Designing a nanobody against an Ignavibacteriota SET-domain methyltransferase

Target, a SET domain-containing protein-lysine N-methyltransferase from Ignavibacteriota (possibly one domain of it): MKSLDKGWEDKFVIKKSKIKGAGKGVFATKEIKKGEHIGYYTGKAIKAKQLDKEPYISSLFILQITKNHFIYGEGKESNFVSFINHSNKPNAELIVSTRWKTGRIAAIRKIKPGEEIFYNYSDGYWKALEKTPG

Starting binder, a 121-residue nanobody: EVQLVESGGGLVQPGGSLRLSCAASGSISHIMVMAWYRQAPGKGRELVAGIIGQRYTDYADSVKGRFTISRDNAKNTLYLQMNSLRPEDTAVYYCAFYGLDRSKGEIGDYWGQGTLVTVSS

This is the structural model for those sequences.
Amino acid sequence: MKSLDKGWEDKFVIKKSKIKGAGKGVFATKEIKKGEHIGYYTGKAIKAKQLDKEPYISSLFILQITKNHFIYGEGKESNFVSFINHSNKPNAELIVSTRWKTGRIAAIRKIKPGEEIFYNYSDGYWKALEKTPG
Amino acid sequence: EVQLVESGGGLVQPGGSLRLSCAASGSISHIMVMAWYRQAPGKGRELVAGIIGQRYTDYADSVKGRFTISRDNAKNTLYLQMNSLRPEDTAVYYCAFYGLDRSKGEIGDYWGQGTLVTVSS
């Protein structure tokens, strides 16, 4: 999975986020076109029951693919995509494939050099929560 | 079994304040979303405020600067401080959590039964 985004440093850099308290973020260093692939979220695959145990229970870097498939975005199997921060006014989106058990980030509009990359972490979660109670 | 219970709703005059609370019971952990929704009569449910990924705070544009979402770090308790209330804020307010039910080993969404807020002159 890591080799899928070889050479990402050509278009992106990790540095301090413009969001206070968010730590590091990912910034474009070149123009990114609408629809352009940014990267796959990589890491160790884990199941829901493992979230209840260390190191996962205290981690802020968990990507949900399905109800029982998550990607742990820390450590040696992780990549730059786990540093992409949340916004409710994003310039990128998470695209999930339950068949391939992947998550990737793609631009939803043109992104200029110097812009921080954001996606809405809660789009999948909010869709589940927006369902009308019975 | 995970249950959410809201409290703090009521009748208040325009310009007034209310503080809503949502207490979670049962074994829920790794809460990815803690949120307040509201539903006015004849309208759809809308997000009011949320704590996302345990660290990001989002607000609906209509409540920014007036409402503050917060949580008790030691407890699974969510709050909504509502200031400068307007008649348009009249709705049933629902608490929602998305997280791990430890007893089931499953991720799920949990909703309270709602608490009515009426803002009337």
């Amino acid at each position: 999975m890591k080799s899928l985004d070889k050479g990402w440093e050509d278009k992106f850099v990790i540095k301090k986020s413009k969001i206070k308290g968010a730590g590091k973020g990912v910034f474009a260093t070149k123009e990114i076109k609408k629809g352009e692939h940014i990267g796959y979220y990589t890491g160790k695959a884990i199941k829901a029951k493992q979230l209840d145990k260390e190191p996962y229970i205290s981690s802020l870097f968990i990507l949900q693919i399905t109800k029982n498939h998550f990607i742990y975005g820390e450590g040696k199997e992780s990549n730059f995509v786990s540093f992409i921060n949340h916004s409710n006014k994003p310039n990128a989106e998470l695209i999930v494939s339950t068949r391939w058990k992947t998550g990737r980030i793609a631009a939803i509009r043109k992104i200029k050099p110097g812009e921080e990359i954001f996606y809405n972490y809660s789009d999948g979660y909010w869709k589940a929560l927006e369902k009308t109670p019975g | 079994e995970v249950q959410l219970v809201e409290s703090g709703g009521g009748l208040v005059q325009p310009g007034g304040s209310l503080r809503l609370s949502c207490a979670a019971s049962g074994s829920i952990s790794h809460i990815m979303v803690m949120a307040w929704y509201r539903q006015a009569p004849g309208k759809g449910r809308e997000l009011v405020a949320g704590i996302i990924g345990q660290r990001y705070t989002d607000y609906a544009d209509s409540v920014k600067g007036r409402f503050t979402i917060s949580r008790d770090n030691a407890k699974n308790t969510l709050y909504l401080q509502m200031n400068s209330l307007r008649p348009e804020d009249t709705a049933v307010y629902y608490c929602a959590f998305y997280g791990l039910d430890r007893s089931k080993g499953e991720i799920g969404d949990y909703w309270g039964q709602g608490t009515l807020v009426t803002v009337s002159s």

SET domains typically transfer methyl groups onto lysine side chains. Structures and binding verdicts alike are computed here; nothing has been measured. Residues are numbered sequentially along each chain as shown, not by an antibody scheme.

The site on the target is mixed. L51, I62, F70, Y125, W126 and L129 offer greasy and aromatic surface, while D52, Q64, H86 and E130 add polar or charged groups. In the starting model, the nanobody's CDR1 covers much of the greasy part with H30, M32 and V33. CDR2 reaches H86 through I52, Y56 and D58, and L60 through Q54 and R55. In CDR3, Y98 bonds to Q64, R102 pairs with D52, and I107 sits against L51 and F70.

What happens when two CDR3 residues change together, F97S and I107T? F97 has no steady contact with the target, while I107 rests on target L51 and F70. The pair is expected to hurt binding, so the starting design remains the current lead. The model gives no reliable placement for either new side chain. One plausible reason is that threonine's polar hydroxyl suits the greasy L51 and F70 less well than isoleucine does.

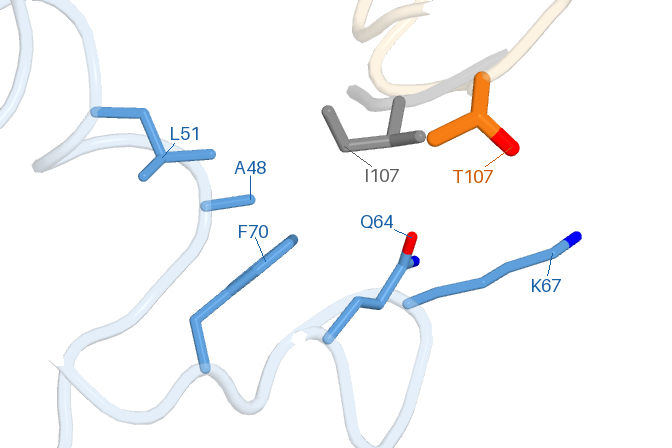
Close-up of I107T, with the old side chain in gray, the new one in orange and target residues A48, L51, Q64, K67 and F70 in blue. Only one of the repeated predictions is pictured each time, with dashes for its possible hydrogen bonds; the text follows the consensus of the predictions, so the two can differ.

Could the same greasy patch take a different pair, M32F in CDR1 and I107V in CDR3? M32 touches target F70 and Y125, and I107 still meets L51 and F70. This version is expected to be a stronger binder, and both swaps carry forward into the current lead. F32 now reaches L51, I62, F70 and Y125, while V107 contacts K67 and F70. The broader contact of an aromatic ring at 32 may explain the gain, though the round doesn't separate the two swaps.

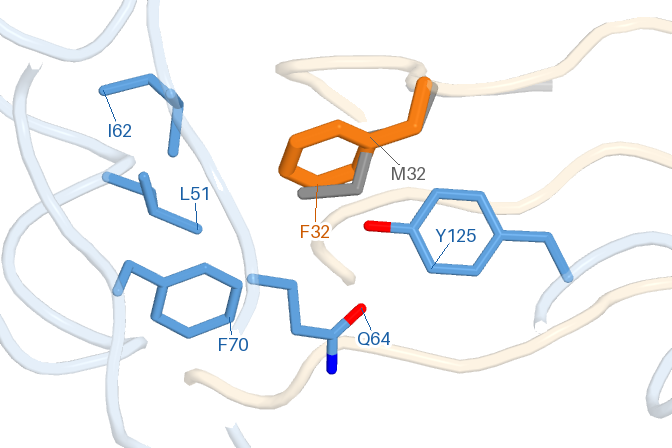
Close-up of M32F beside target residues L51, I62, Q64, F70 and Y125.

How does the lead respond to S29L in CDR1, D58F in CDR2 and K104Y in CDR3? S29 only grazes target D52, D58 hydrogen-bonds to H86 and touches N88, and K104 has no lasting contact. Together they are expected to hurt badly, and the lead stands. None of the new side chains settles into a trustworthy position. Phenylalanine's side chain cannot replace the hydrogen bond from D58, which is a likely part of the problem.

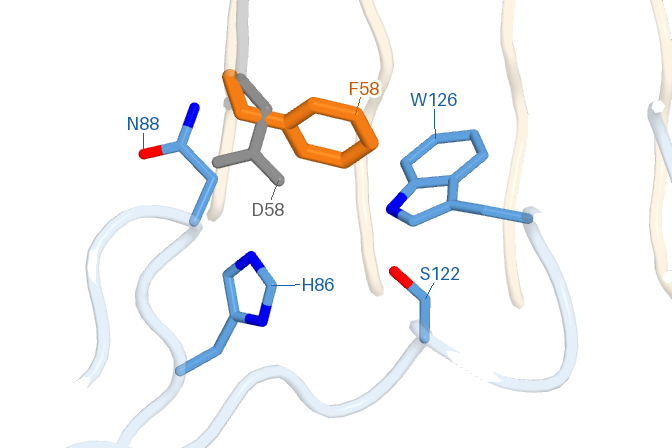
Close-up of D58F, laid onto the earlier design's pose, with target residues H86, N88, S122 and W126.

Do two small trims, I52V in CDR2 and L100V in CDR3, improve the fit? I52 sits among target H86, Y121, S122 and W126; L100 touches A48, L51 and D52. The trimmed design underperforms in silico, and the lead is unchanged. V52 keeps all four of its neighbors, but V100 holds only L51. Valine's shorter side chain probably reaches too little at position 100.

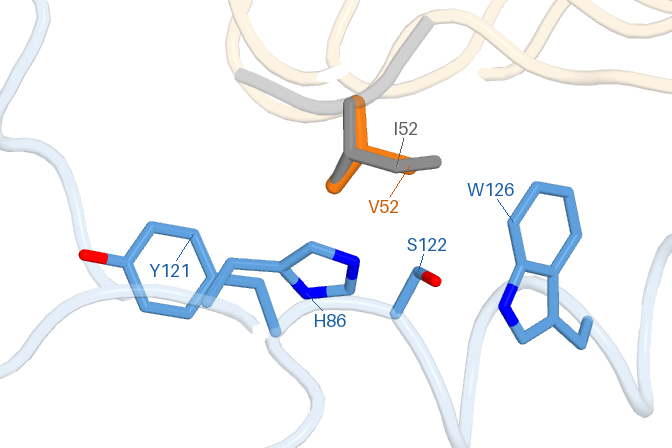
Close-up of I52V with target residues H86, Y121, S122 and W126.

What do F32L in CDR1 and R102F in CDR3 do? F32 spans target L51, I62, F70 and Y125, and R102 forms a salt bridge with D52. The double swap is far less likely to bind, by the model, and is dropped. Neither replacement can be placed with confidence. Phenylalanine carries no charge to pair with D52, and leucine gives up the aromatic ring at 32; either could matter.

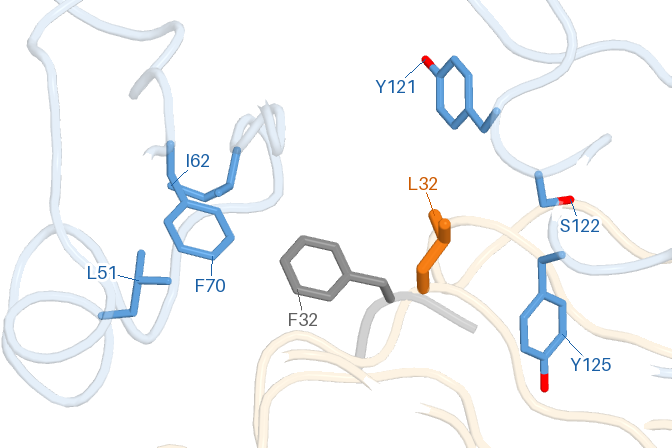
Close-up of F32L with target residues L51, I62, F70, Y121, S122 and Y125.

Does D58F behave differently when its partner is Y98H in CDR3? D58 still bonds to target H86 and touches N88, while Y98 bonds to Q64 and packs against Q64 and Y125. The combination is expected to be a much weaker binder, so the lead holds. The new contacts can't be read reliably. As before, phenylalanine at 58 cannot supply the lost side-chain hydrogen bond, but histidine's share of the damage is unknown.

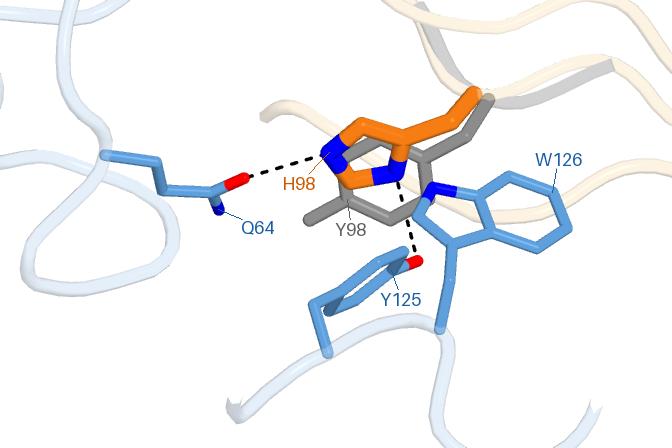
Close-up of Y98H with target residues Q64, Y125 and W126.

Can CDR3 take two phenylalanines, Y98F and L100F? The tyrosine bonds to target Q64 and leans on Y125; the leucine covers A48, L51 and D52. The model expects binding to be about level with the lead, which therefore stays as it is. F98 loses the hydrogen bond to Q64 but adds contact with A128, and F100 adds K49. The extra aromatic surface may offset the missing bond.

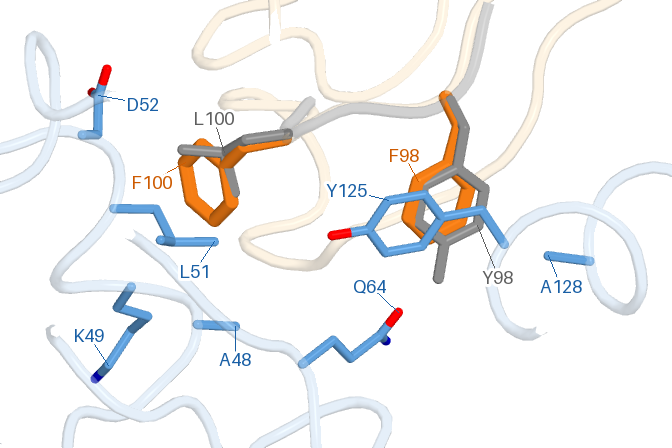
Close-up of L100F and Y98F with target residues A48, K49, L51, D52, Q64, Y125 and A128.

What if CDR2 takes R55T while CDR3 takes V107I, restoring the starting residue at 107? R55 lies against target L60, and V107 against K67 and F70. This design heavily underperforms in silico, leaving the lead in place. No dependable contacts emerge for either residue. Threonine is much shorter than arginine and may cover L60 poorly, though the effect of isoleucine beside F32 can't be separated out.

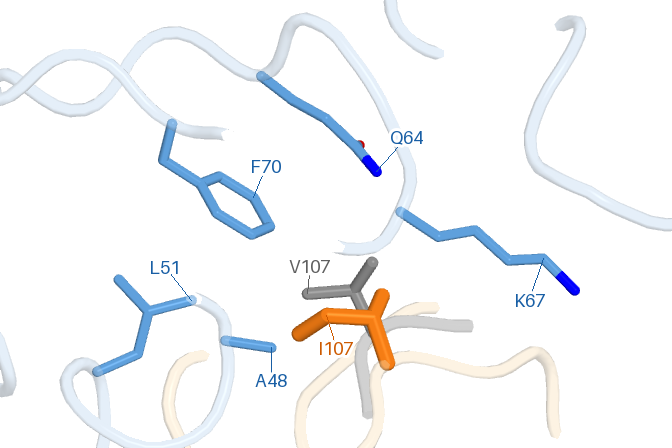
Close-up of V107I with target residues A48, L51, Q64, K67 and F70.

How do H30N, L100I and R102S fare as a set? H30, in CDR1, contacts target L51, I57 and I62 and hydrogen-bonds to the backbone of Y56 and S59. In CDR3, L100 meets A48, L51 and D52, and R102 pairs with D52. The trio is expected to hurt severely, and none of it is kept. The model can't settle where the new side chains go. Serine has no charge with which to rebuild the salt bridge, a probable contributor.

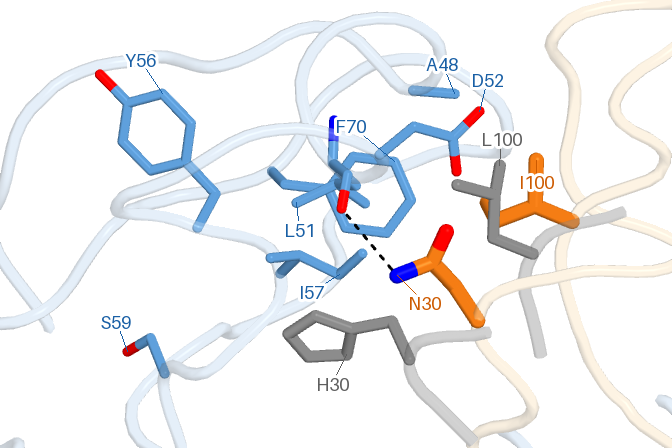
Close-up of H30N and L100I with target residues A48, L51, D52, Y56, I57, S59 and F70.

Would a more thorough rewrite of CDR2 work, with Q54R, Y56D and D58S? Q54 touches target L60; Y56 packs around I19, N85, H86 and Y121 and bonds to N85; D58 bonds to H86 and touches N88. The rewritten loop is far less likely to bind, by the model, and the lead remains. Its new contacts are too uncertain to describe. Aspartate at 56 is smaller and lacks the aromatic ring, so it probably can't fill tyrosine's place.

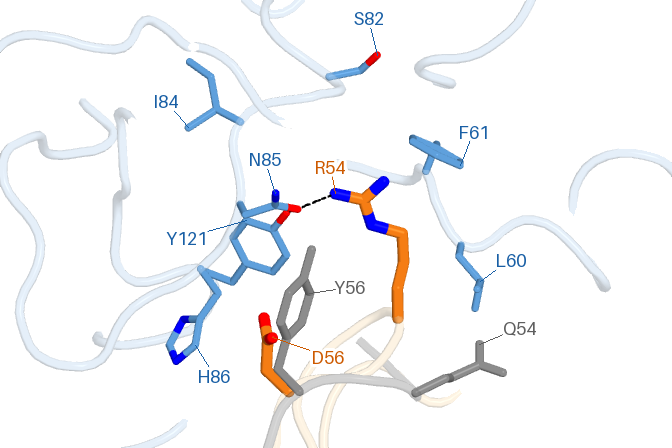
Close-up of Y56D and Q54R with target residues L60, F61, S82, I84, N85, H86 and Y121.

What does a hydroxyl at position 32 do, when F32Y is joined by Y59D in CDR2 and R102K in CDR3? F32 sits on target L51, I62, F70 and Y125, Y59 merely brushes N88, and R102 pairs with D52. The result is expected to be a much weaker binder, and the lead survives. No firm pose shows how the replacements sit. Lysine keeps the positive charge, so charge alone doesn't explain the drop; tyrosine's polar hydroxyl may be unwelcome among greasy neighbors.

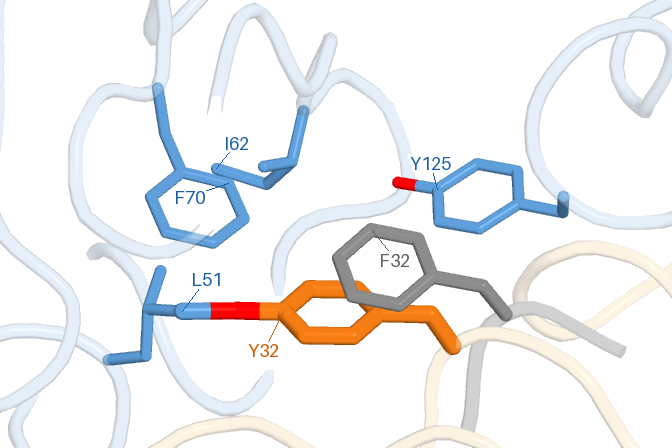
Close-up of F32Y with target residues L51, I62, F70 and Y125.

Does I52V look different when paired with K104T? I52 contacts target H86, Y121, S122 and W126, whereas K104 makes no steady contact. The pair outperforms in silico, and both swaps join the lead. V52 keeps H86, Y121 and S122 but loses W126, and T104 just grazes K49. Elsewhere, the binder's E106 gains a salt bridge with target K67, which may help, though neither swap can claim the credit alone.

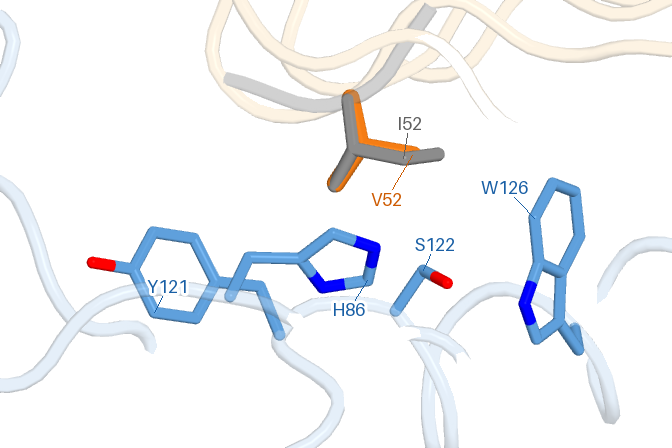
Close-up of I52V with target residues H86, Y121, S122 and W126.

Is there room for two tryptophans, S29W in CDR1 and Y56W in CDR2? S29 hydrogen-bonds to target D52; Y56 bonds to N85 and rests on N85, H86 and Y121. The model expects a large loss of binding, so the lead is untouched. It offers no solid position for either tryptophan. Both are bulkier than what they replace, and crowding is a reasonable suspicion.

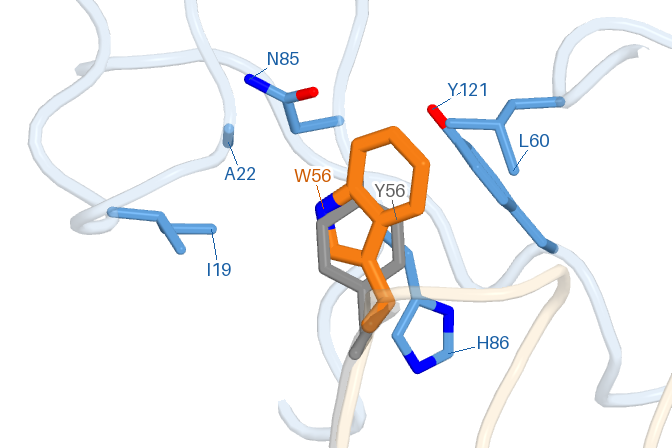
Close-up of Y56W with target residues I19, A22, L60, N85, H86 and Y121.

What follows from a greasy residue at 55, R55I, alongside L100V? R55 packs against target L60, and L100 against A48, L51 and D52. The design is expected to be far weaker than the lead and is set aside. I55 only skims G21, A22 and L60, and V100 keeps just L51. S29's hydrogen bond to D52 and E106's salt bridge to K67 also vanish, while a few new contacts form around D52, W126 and E130. The lost polar links probably outweigh those additions.

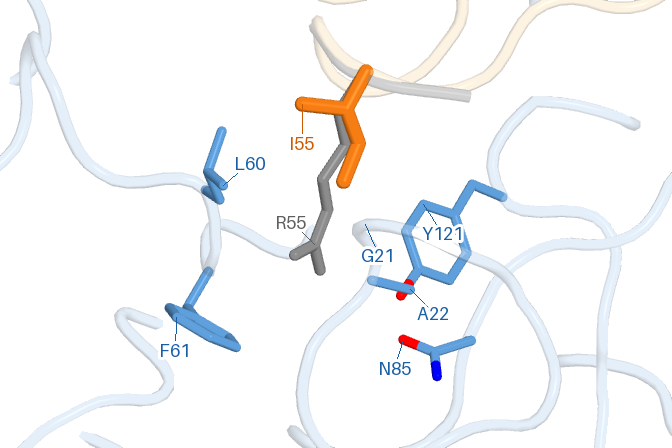
Close-up of R55I with target residues G21, A22, L60, F61, N85 and Y121.

Can F97Y change the picture for F32L and L100V? F32 covers target L51, I62, F70 and Y125, F97 has no stable partner, and L100 touches A48, L51 and D52. This trio badly underperforms in silico, and the lead stays put. The new side chains have no pose worth interpreting. Leucine again removes the ring at 32, a likely but unisolated cause.

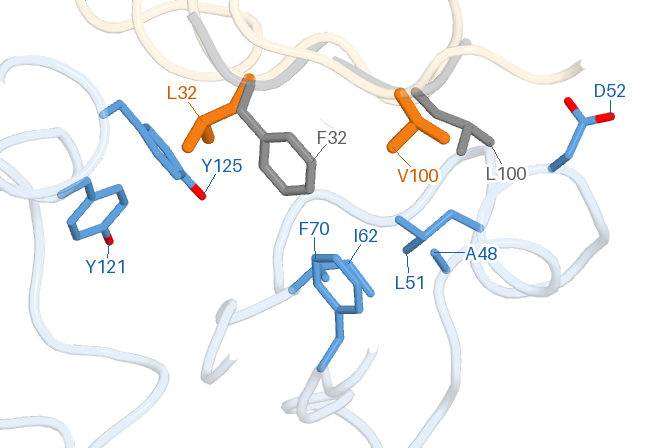
Close-up of F32L and L100V, laid onto the earlier design's pose, with target residues A48, L51, D52, I62, F70, Y121 and Y125.

How does isoleucine do in two places, F32I in CDR1 and V52I in CDR2? F32 holds its four neighbors, target L51, I62, F70 and Y125, while V52 touches H86, Y121 and S122. The swaps are expected to hurt badly, and neither is adopted. Their contacts remain unresolved. An earlier lead carried I52 beside F32, so suspicion falls more on F32I, which removes the aromatic ring.

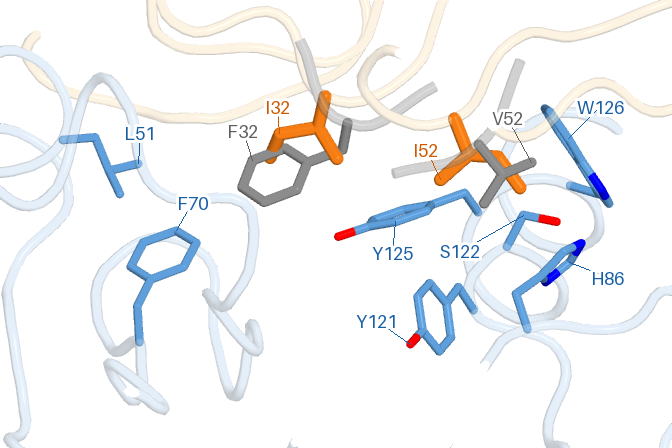
Close-up of V52I and F32I with target residues L51, F70, H86, Y121, S122, Y125 and W126.

What do H30R in CDR1, G53L in CDR2 and D109T in CDR3 do together? H30 packs on target L51, I57 and I62 and bonds to the backbone of Y56; G53 grazes L60, and D109 grazes L129. This version is more likely to bind, by the model, and all three swaps enter the lead. R30 keeps L51 and bonds to the backbone of Y56 and S59. L53 packs on Y121 and Y125, and T109 bonds to the backbone of L129 while touching L129 and T132. The whole pose shifts: V52 trades H86 and Y121 for Y125, and Y37 gains a hydrogen bond to E130. New greasy and polar contacts probably both contribute, but their shares are unknown.

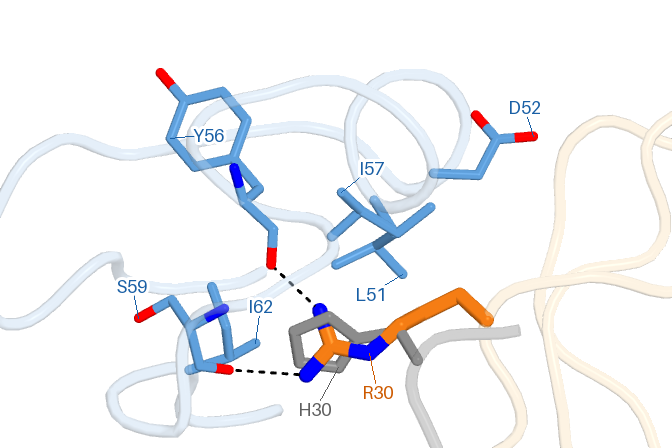
Close-up of H30R with target residues L51, D52, Y56, I57, S59 and I62.

That lead is the overall best, and it is predicted to bind far better than the starting design. It differs by H30R, M32F, I52V, G53L, K104T, I107V and D109T.

Final binder: EVQLVESGGGLVQPGGSLRLSCAASGSISRIFVMAWYRQAPGKGRELVAGIVLQRYTDYADSVKGRFTISRDNAKNTLYLQMNSLRPEDTAVYYCAFYGLDRSTGEVGTYWGQGTLVTVSS

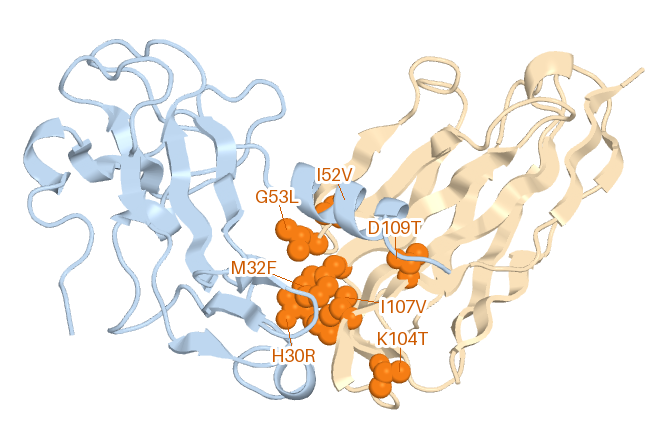
The whole final complex, with the target in pale blue, the binder in pale orange and the side chains that differ from the start as orange spheres.

What does this target want from a binder? The predictions favor a flat, greasy aromatic at 32, against target L51, I62, F70 and Y125. Phenylalanine appears in every improved lead, while leucine, isoleucine and tyrosine all appear in much weaker combinations. Near target D52, arginine at 102 is the safest choice: phenylalanine, serine and lysine all coincide with large losses, though always with other swaps.

In CDR2, the predictions favor keeping Y56 and D58. Aspartate or tryptophan at 56, and phenylalanine or serine at 58, appear only in much weaker designs. Valine at 52 is workable, and leucine at 53 fits beside Y121 and Y125. R55 is best left alone, since both replacements fare badly, but it has no listed contact in the final model, so its role is unclear.

In CDR3, leucine at 100 is preferable to valine, which appears only in weaker designs; phenylalanine seems tolerable. Y98 can apparently lose its hydroxyl if L100F comes along. Small, greasy valine suits 107, and threonine at 109 can bond to the backbone of L129. At 30, arginine looks promising for reaching the backbone of Y56 and S59. Above all, the predictions warn against removing the ring at 32 or the charged partner for D52. Since most swaps traveled together, these are leads to test one at a time.